Target, odorant binding protein 5 from Chrysopinae (possibly one domain of it): MKNFITLCVIAAAFCIVQNQAKITAEQQKTFKQRSEECKTETKVDPQLIENVKKGEAVSSDDFKAYAICLTKRLQLLNDAGDVNMEKALSLLPAGEDKAAAQKSLEKCQNIKVDELNNTKFLRSLCIYKEFKGIL
Starting binder, a nanobody: QVKLQESGGGLVQPGESLTLSCAVSVRIYQFVALGWYRQAPGKQREMVASISRDGSTNYLDSVKGRFTVSRDNTKNTVKLQMNSLKPEDTAIYYCNALYRFDSFRIAYWGQGTQVTVSS

The predicted pose of the binder on its target:
């Protein structure tokens, strides 16, 4: 009894961690589809996307259009540059701390610079950070 | 809006000097690094010189001792002094600024200025 209870607690913790890291198969399909649409639309170099995933420097001129396209097509950012909080929270993996994510996404909405497309770009990067490379 | 505009390129003879200048439309102190890259026909773009916010510099080995990068925070300019120019230095030279935004590094580029050293 005692050893069985200990094993179940450990296994339950492991399952919870795995569930927090997973998005649904349908969400993965949607992210991939929108990414491919934006790669075609903006003609971004696919290697640049991989470099951003590795944490390398992102060229503003080469990546901006792709980043804005992707957040728009995922309905995370509108044409005025406003973050769609409800949609963004709905796309998080199951088990994510939505209150903490909301705080982080509110910081994204507070970013504002002179030019609208630059505001959209920085907000898109901010949103990307919250999704930890799912995009 | 961040804009970088290079000037000072041209055609020179071997052994001569050129000074490239890059005018930046915002205060350059906000960048963690500023510098110069070059691209010769058929070759990849390569870093030539960089200068960090604290004034530390780094140079491509083939230009050390001949090229000097500097910055002027008051004029918002970055300069590259190129001495003892060789035909191998022929390239388009690009100004570059690196901005840290949260965990991201964002690179800004100028349009480039041609430097040609006659053979």
């Amino acid at each position: 009894m005692k050893n069985f209870i200990t094993l179940c607690v450990i296994a339950a913790a492991f399952c919870i961690v795995q569930n927090q890291a997973k998005i649904t198969a349908e969400q993965q399909k949607t992210f991939k589809q929108r990414s491919e649409e934006c790669k075609t639309e903006t003609k971004v170099d696919p290697q640049l996307i991989e470099n951003v995933k590795k944490g390398e420097a992102v060229s503003s001129d080469d990546f901006k259009a792709y980043a804005i396209c992707l957040t728009k097509r995922l309905q995370l950012l509108n044409d005025a540059g406003d973050v769609n909080m409800e949609k963004a929270l709905s796309l998080l993996p199951a088990g994510e701390d939505k209150a903490a994510a909301q705080k982080s996404l509110e910081k994204c909405q507070n970013i504002k610079v002179d030019e609208l497309n630059n505001t959209k770009f920085l907000r898109s990067l901010c949103i990307y950070k919250e999704f930890k490379g799912i995009l | 809006q961040v804009k970088l505009q290079e000037s000072g390129g041209g055609l020179v003879q071997p052994g001569e000097s050129l000074t490239l200048s890059c005018a930046v439309s915002v205060r350059i102190y906000q960048f963690v690094a500023l510098g110069w890259y070059r691209q010769a026909p058929g070759k990849q773009r390569e870093m030539v010189a960089s200068i960090s916010r604290d004034g530390s510099t780094n140079y491509l080995d083939s230009v050390k001792g001949r090229f000097t990068v500097s910055r002027d925070n008051t004029k918002n300019t970055v300069k590259l002094q190129m001495n003892s120019l060789k035909p191998e230095d022929t390239a388009i030279y690009y100004c570059n600024a690196l901005y840290r935004f949260d965990s991201f590094r964002i690179a800004y580029w100028g349009q480039g200025t041609q430097v040609t050293v006659s053979s």

The site on the target is mostly greasy. Its helices offer V52, S60, F63, N118, F121, L122, L125, C126, Y128 and K129, and its loops offer G55, E56, A57, V58, S59, I111, V113 and L135. Structures and changes in binding alike are computed, resting on how a structure prediction model judges each interface; nothing here is measured. Numbering runs sequentially along each chain. The starting binder has no dependable predicted placement on the target, so its contacts can't be listed. Most swaps below fall in CDR3, the nanobody's longest binding loop. Each variant is compared with the best design so far, which at first is the starting binder.

Q: Does F101M/R105D/A107E, three swaps in the binder's CDR3, give better affinity for the target than the starting binder has?

A: No, poorer affinity is predicted, and the starting binder stays the best design so far. Neither version is placed reliably, so no contacts explain the drop. M101 is greasy but has no ring, D105 turns a positive charge negative, and E107 adds another negative charge. The reversal at 105 may be part of the trouble, but the three swaps can't be separated.

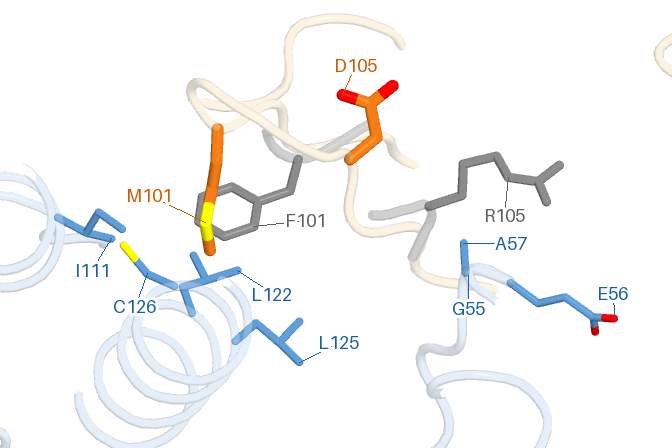
F101M and R105D in close-up, old side chains gray and new ones orange, with target residues including A57, L122 and L125 in blue. Here and below, any dashes link polar atoms that lie close in one sampled model; the text counts only contacts that most of the models share.

Q: True or false: S103R/R105L/A107G, again all in CDR3, would cost the binder some of its binding to the target.

A: True, a loss of binding is predicted, and the variant is set aside. The swaps move a positive charge from 105 to 103, put a greasy leucine at 105 and strip 107 down to glycine. With no trustworthy contacts before or after, the cause is open. One possibility is that a long, charged arginine suits position 103 less well than small serine does.

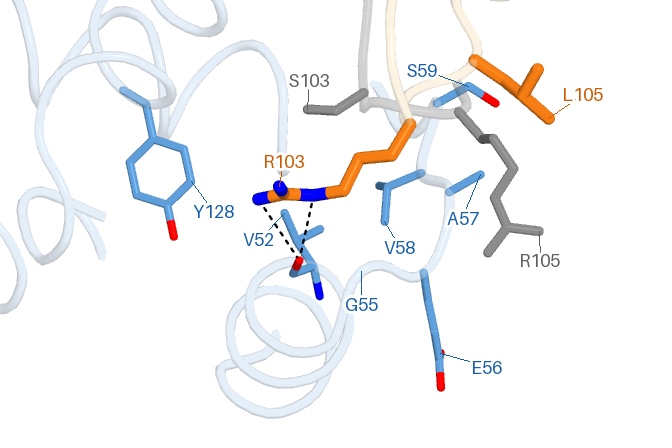
S103R and R105L in close-up, with target residues including V52, A57, V58 and Y128.

Q: Is the I106W variant, with one swap late in CDR3, a weaker or stronger partner for the target?

A: Weaker, by prediction, so I106 stays. Isoleucine and tryptophan are both greasy, but tryptophan is much larger and carries a flat double ring. Because this swap stands alone, the loss belongs to it. The model gives no firm contacts for either residue; tryptophan's extra bulk is a reasonable suspect.

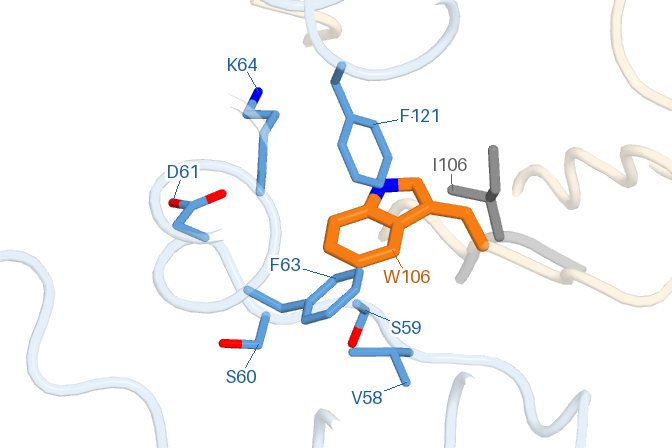
I106W in close-up, with target residues including V58, S60, F63 and F121.

Q: Does S103A/F104D/R105P, three neighboring swaps in CDR3, improve the binder's affinity for the target?

A: No, the predicted affinity is poorer, and the starting binder is kept. A103 loses a hydroxyl, D104 puts a negative charge where a greasy ring was, and P105 replaces a flexible charged side chain with a rigid residue. The poses are too uncertain to show what was lost. Charge in place of an aromatic ring is a poor match for a greasy site, which may be why.

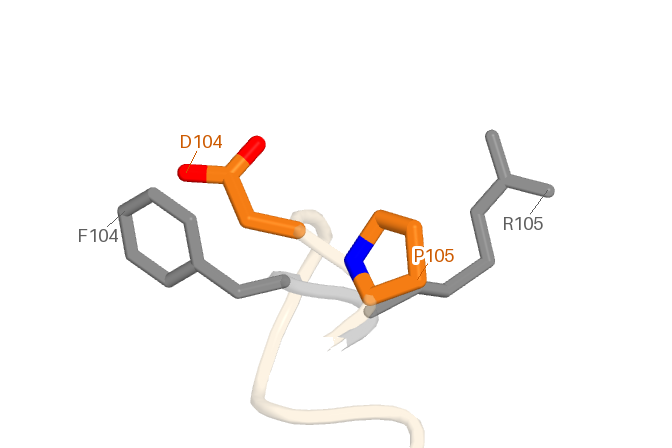
F104D and R105P in close-up, the old binder laid onto the new pose, with no target residue near enough to be drawn.

Q: True or false: F101M/I106V/Y108H would cost the binder some of its binding to the target.

A: True, binding is predicted to fall, and none of the three swaps is carried forward. M101 gives up an aromatic ring, V106 is slightly smaller than isoleucine, and H108 is smaller and more polar than tyrosine. Contacts can't be read with confidence in either version. Together the swaps trim greasy surface from CDR3, which could account for the loss, though no single one can be blamed.

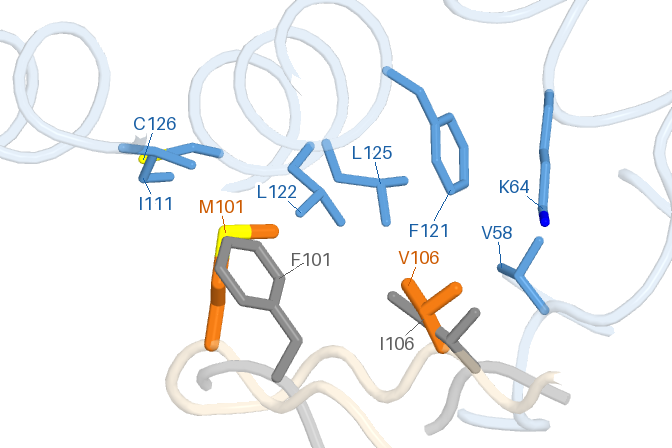
F101M and I106V in close-up, with target residues including I111, F121, L122 and L125.

Q: Is the F101R variant a weaker or stronger partner for the target?

A: Weaker, according to the prediction, so F101 remains in the best design so far. This single CDR3 swap trades a greasy aromatic ring for a long, positively charged side chain. The model settles on no contacts for either residue, but arginine's charge would be costly to bury against greasy target residues, a likely reason for the drop.

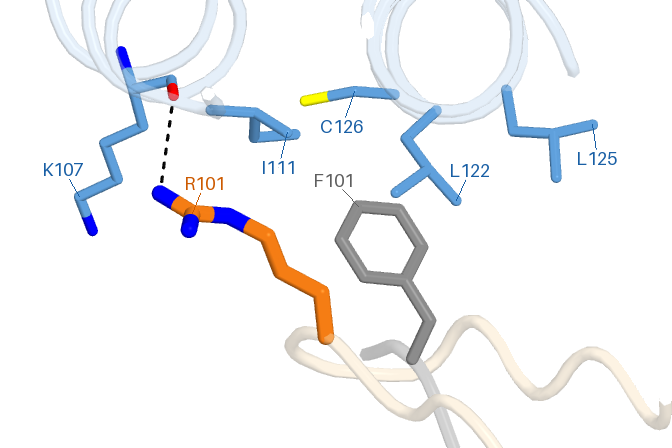
F101R in close-up, with target residues including I111, L122, L125 and C126.

Q: Does L98F/F101W/F104L, which rearranges the large greasy residues of CDR3, give better affinity than the best design so far has?

A: No, poorer affinity is predicted, and the best design so far is unchanged. F98 adds a ring, W101 enlarges one and L104 removes one. All three positions stay greasy, so greasiness alone is evidently not enough. No reliable contacts show where the fit suffers; the missing ring at 104 is one candidate among the three swaps.

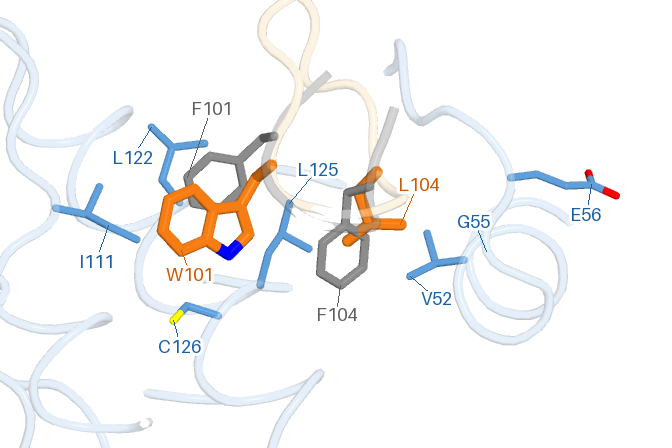
F101W and F104L in close-up, with target residues including V52, L122, L125 and C126.

Q: True or false: F101D/F104W/I106T would cost the binder some of its binding to the target.

A: True, the model expects binding to be lost, and the variant is dropped. D101 brings a negative charge in place of a ring, W104 is a larger aromatic than phenylalanine, and T106 is more polar than isoleucine. The placement is unreliable, so the contacts say nothing useful. The charge at 101 is a plausible cause, but this variant doesn't isolate it.

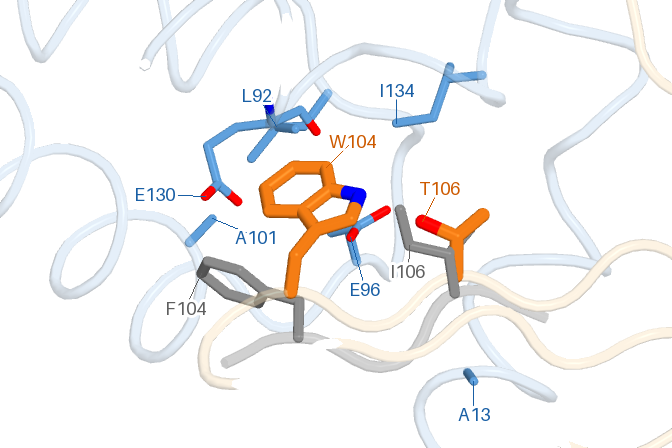
F104W and I106T in close-up, the old binder laid onto the new pose, with target residues including A13, L92, E96 and I134.

Q: Is the R105V variant a weaker or stronger partner for the target?

A: Apparently neither: predicted binding is about equal. With no gain, R105 stays. The swap replaces a long, positively charged side chain in CDR3 with a short greasy one. Contacts remain undefined on both sides of the comparison, but the even result suggests that the charge at 105 isn't doing essential work in this binder.

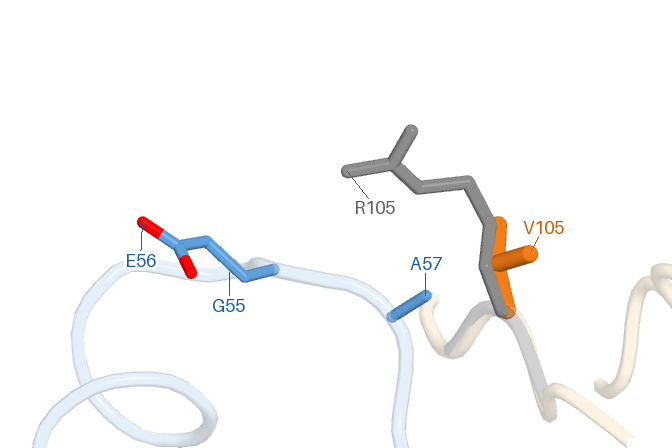
R105V in close-up, with target residues G55, E56 and A57.

Q: Does F101M, now tried alone, give this binder better affinity for the target?

A: No, the predicted affinity is poorer, and F101 is kept. The same swap appeared in two earlier variants among other changes; here the loss is its own. Methionine is greasy and of similar reach but lacks an aromatic ring, which may be what this version of the loop misses. The model's uncertain placement leaves that unconfirmed.

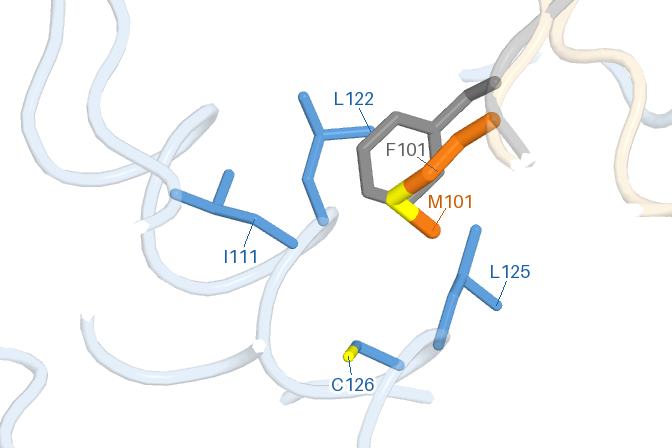
F101M in close-up, with target residues I111, L122, L125 and C126.

Q: True or false: F104V, a single swap in the middle of CDR3, would cost the binder some of its binding to the target.

A: True, binding is predicted to drop, so F104 stays. Valine keeps the position greasy but is much smaller and has no ring. No contact can be named with confidence for either residue. Still, the swap stands alone, and lost size and aromatic surface are the simplest explanation.

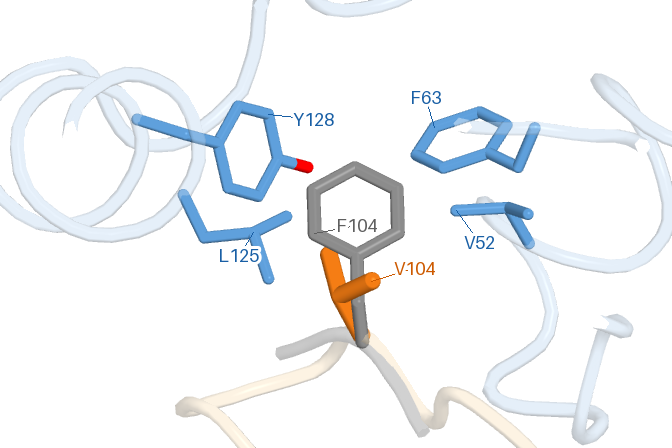
F104V in close-up, the old binder laid onto the new pose, with target residues V52, F63, L125 and Y128.

Q: Is the F101L/F104Y/R105E variant a weaker or stronger partner for the target?

A: Weaker, the model predicts, and the starting binder is still the best design so far. L101 stays greasy without a ring, Y104 keeps the ring and adds a hydroxyl, and E105 reverses a charge. There are again no dependable contacts to compare. The charge reversal may contribute, since uncharged valine at 105 was tolerated, but the three swaps came together.

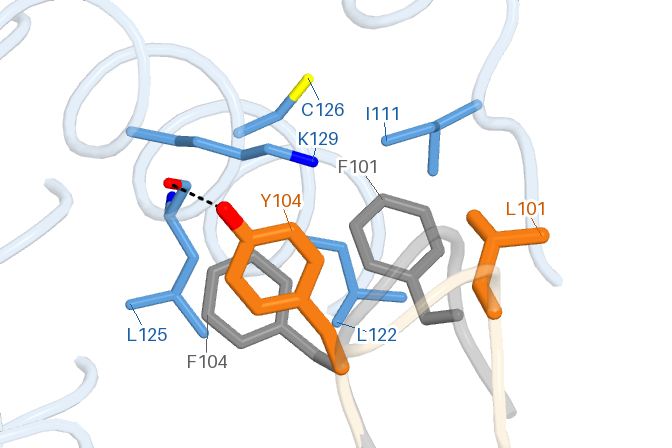
F101L and F104Y in close-up, the old binder laid onto the new pose, with target residues including L122, L125, C126 and K129.

Q: Does I28S/D102F/R105K, one swap in CDR1 and two in CDR3, give better affinity than the best design so far has?

A: Yes, much better affinity is predicted, and this variant becomes the best design so far. The binder now has a confident placement. F102 lies against the target's C126 and K129, where the old D102 had no assignable contact. K105 sits against A57, and its backbone hydrogen-bonds with the backbone of V58. S28 makes only a slight contact with V113. Trading a charged side chain for a large ring at 102 suits a greasy surface, but the gain belongs to the three swaps jointly.

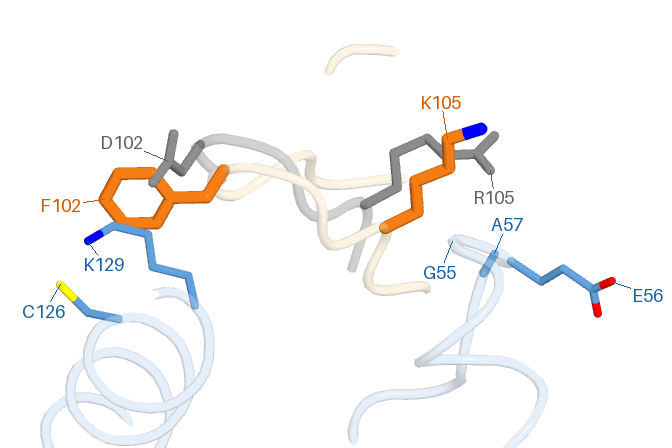
D102F and R105K in close-up, with target residues including A57, C126 and K129.

Q: True or false: S28A/F102R/F104Y would cost the new best design some of its binding to the target.

A: True, a loss of binding is predicted, and all three swaps are discarded. A28 loses the slight contact with V113. R102 still rests on C126 but no longer on K129, perhaps because both side chains are positively charged. Y104 keeps F104's contacts with V52 and L125, and its side chain adds a hydrogen bond to the backbone of L125. That extra bond doesn't rescue the variant as a whole.

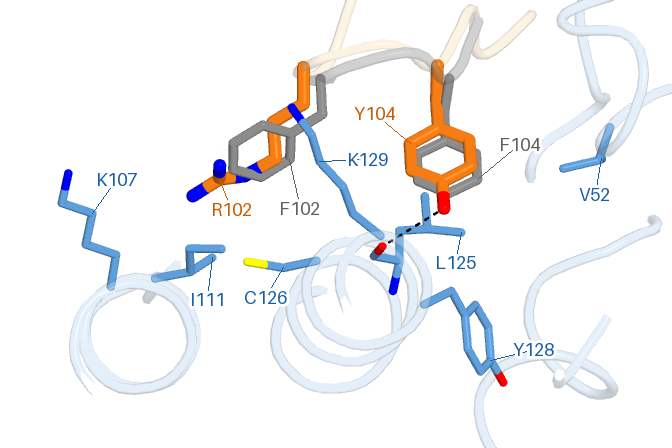
F102R and F104Y in close-up, with target residues including V52, L125, C126 and K129.

Q: Is the A107L variant, with a single swap near the end of CDR3, a weaker or stronger partner for the target?

A: Stronger, by prediction, and L107 is carried forward. A107 already joined its backbone to those of V58 and S60 through hydrogen bonds. L107 keeps these and adds side-chain packing against A57 and V58. Leucine's larger greasy side chain, beside two greasy target residues, probably explains the gain, which here belongs to one swap.

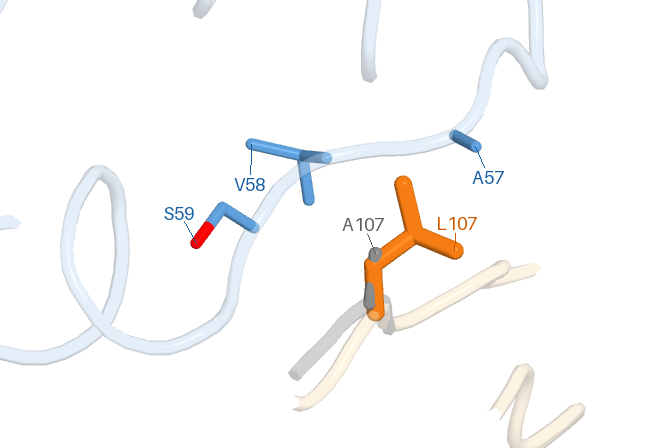
A107L in close-up, with target residues A57, V58 and S59.

Q: Does F101I/S103G/L107E give better affinity for the target than the best design so far has?

A: Yes, better affinity is predicted, and the variant becomes the best design so far. On paper, the swapped positions lose contacts. I101 keeps L122 and L125 but gives up I111 and C126, G103 drops a slight touch on G55, and E107 keeps A57 and both backbone hydrogen bonds but not the packing on V58. Elsewhere, F102 gains I111 and L125, and Q1 gains N118. The smaller I101 may leave F102 more room, but the swaps can't be credited separately.

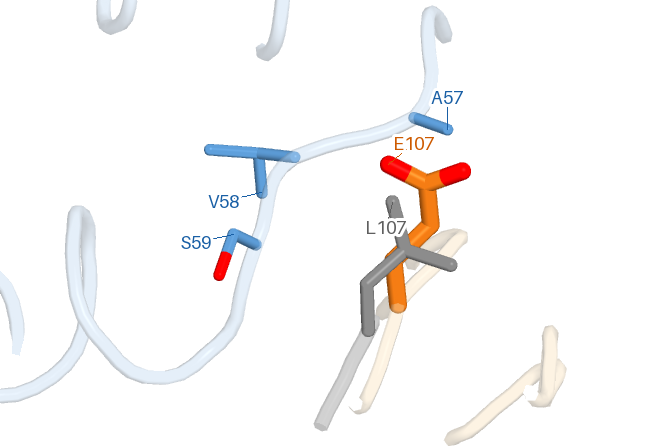
L107E in close-up, with target residues A57, V58 and S59.

Q: True or false: I101F/F102I/K105G would cost the binder some of its binding to the target.

A: True, and the predicted loss is large; the best design so far stands. The confident placement disappears. With it go I101's packing on L122 and L125, F102's on I111, L125, C126 and K129, and K105's contact with A57 and backbone bond to V58. Exchanging the residues at 101 and 102 keeps the same greasy pair in reverse order, so order may matter. Glycine at 105 also removes a whole side chain, and the variant can't tell these effects apart.

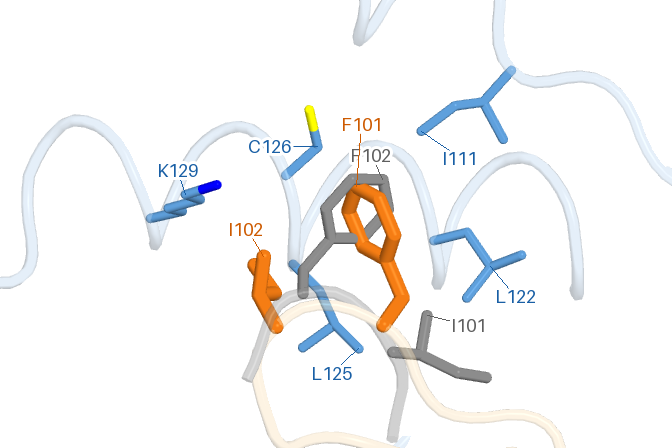
I101F and F102I in close-up, with target residues I111, L122, L125, C126 and K129.

Q: Is the F102I/E107P/Y108F variant a weaker or stronger partner for the target?

A: Much weaker, the model predicts, so none of these swaps is kept. The reliable pose is lost again, including F102's broad packing, E107's contact with A57 and backbone bonds to V58 and S60, and Y108's contact with S60. I102 lacks a ring, P107 limits backbone hydrogen bonding, and F108 lacks tyrosine's hydroxyl. The proline is an obvious suspect, but I102 was also present in the previous large loss, and neither case isolates it.

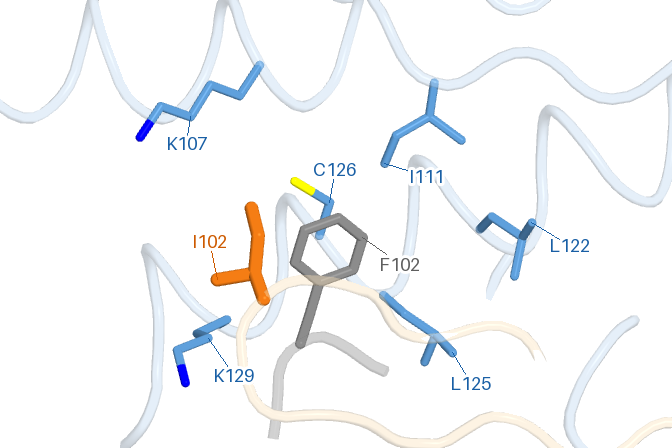
F102I in close-up, with target residues including I111, L122, L125, C126 and K129.

The best design overall is the F101I/S103G/L107E variant, which also carries I28S, D102F and R105K, and is predicted to bind far better than the starting binder: QVKLQESGGGLVQPGESLTLSCAVSVRSYQFVALGWYRQAPGKQREMVASISRDGSTNYLDSVKGRFTVSRDNTKNTVKLQMNSLKPEDTAIYYCNALYRIFGFKIEYWGQGTQVTVSS

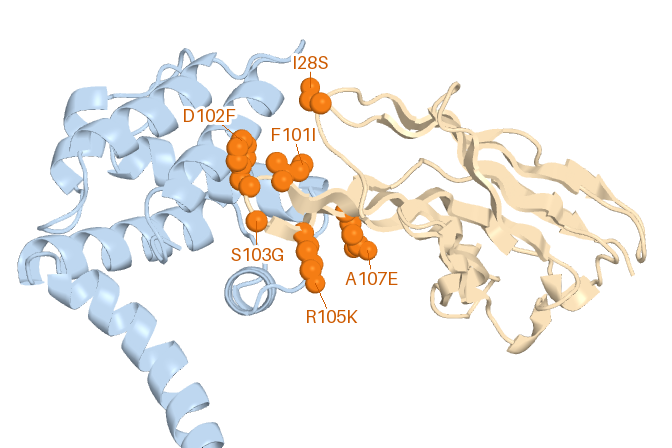
The whole final complex, target pale blue and binder pale orange, with side chains that differ from the start as orange spheres.

What does this target want from a binder? The predictions favor a greasy CDR3 centered on F102 and F104. F102 spans I111, L125, C126 and K129; arginine or isoleucine there appears only in losing variants, though always with other swaps. F104 packs on V52, L125, Y128 and L135. Valine alone does worse there, and no replacement tried, even tyrosine or tryptophan, appears in a winning variant.

Position 101 depends on its surroundings. Phenylalanine beats methionine and arginine in the starting binder, yet isoleucine belongs to the best design once F102 is in place. I106, against S60, F121 and L125, is best left alone, as tryptophan there is predicted to hurt. Y29 on L122 and Y108 on S60 complete the contacts and are worth keeping.

At 105 and 107, the backbone bonds to V58 and S60 matter alongside the side chains. Lysine serves at 105, while acidic residues there appear only in losing variants. At 107, leucine clearly improves on alanine, and glutamate works in the final combination, though not in an earlier one. Proline at 107 and glycine at 105 are risky choices, each seen in a large loss but never tested alone. Small residues seem to suffice at 28 and 103.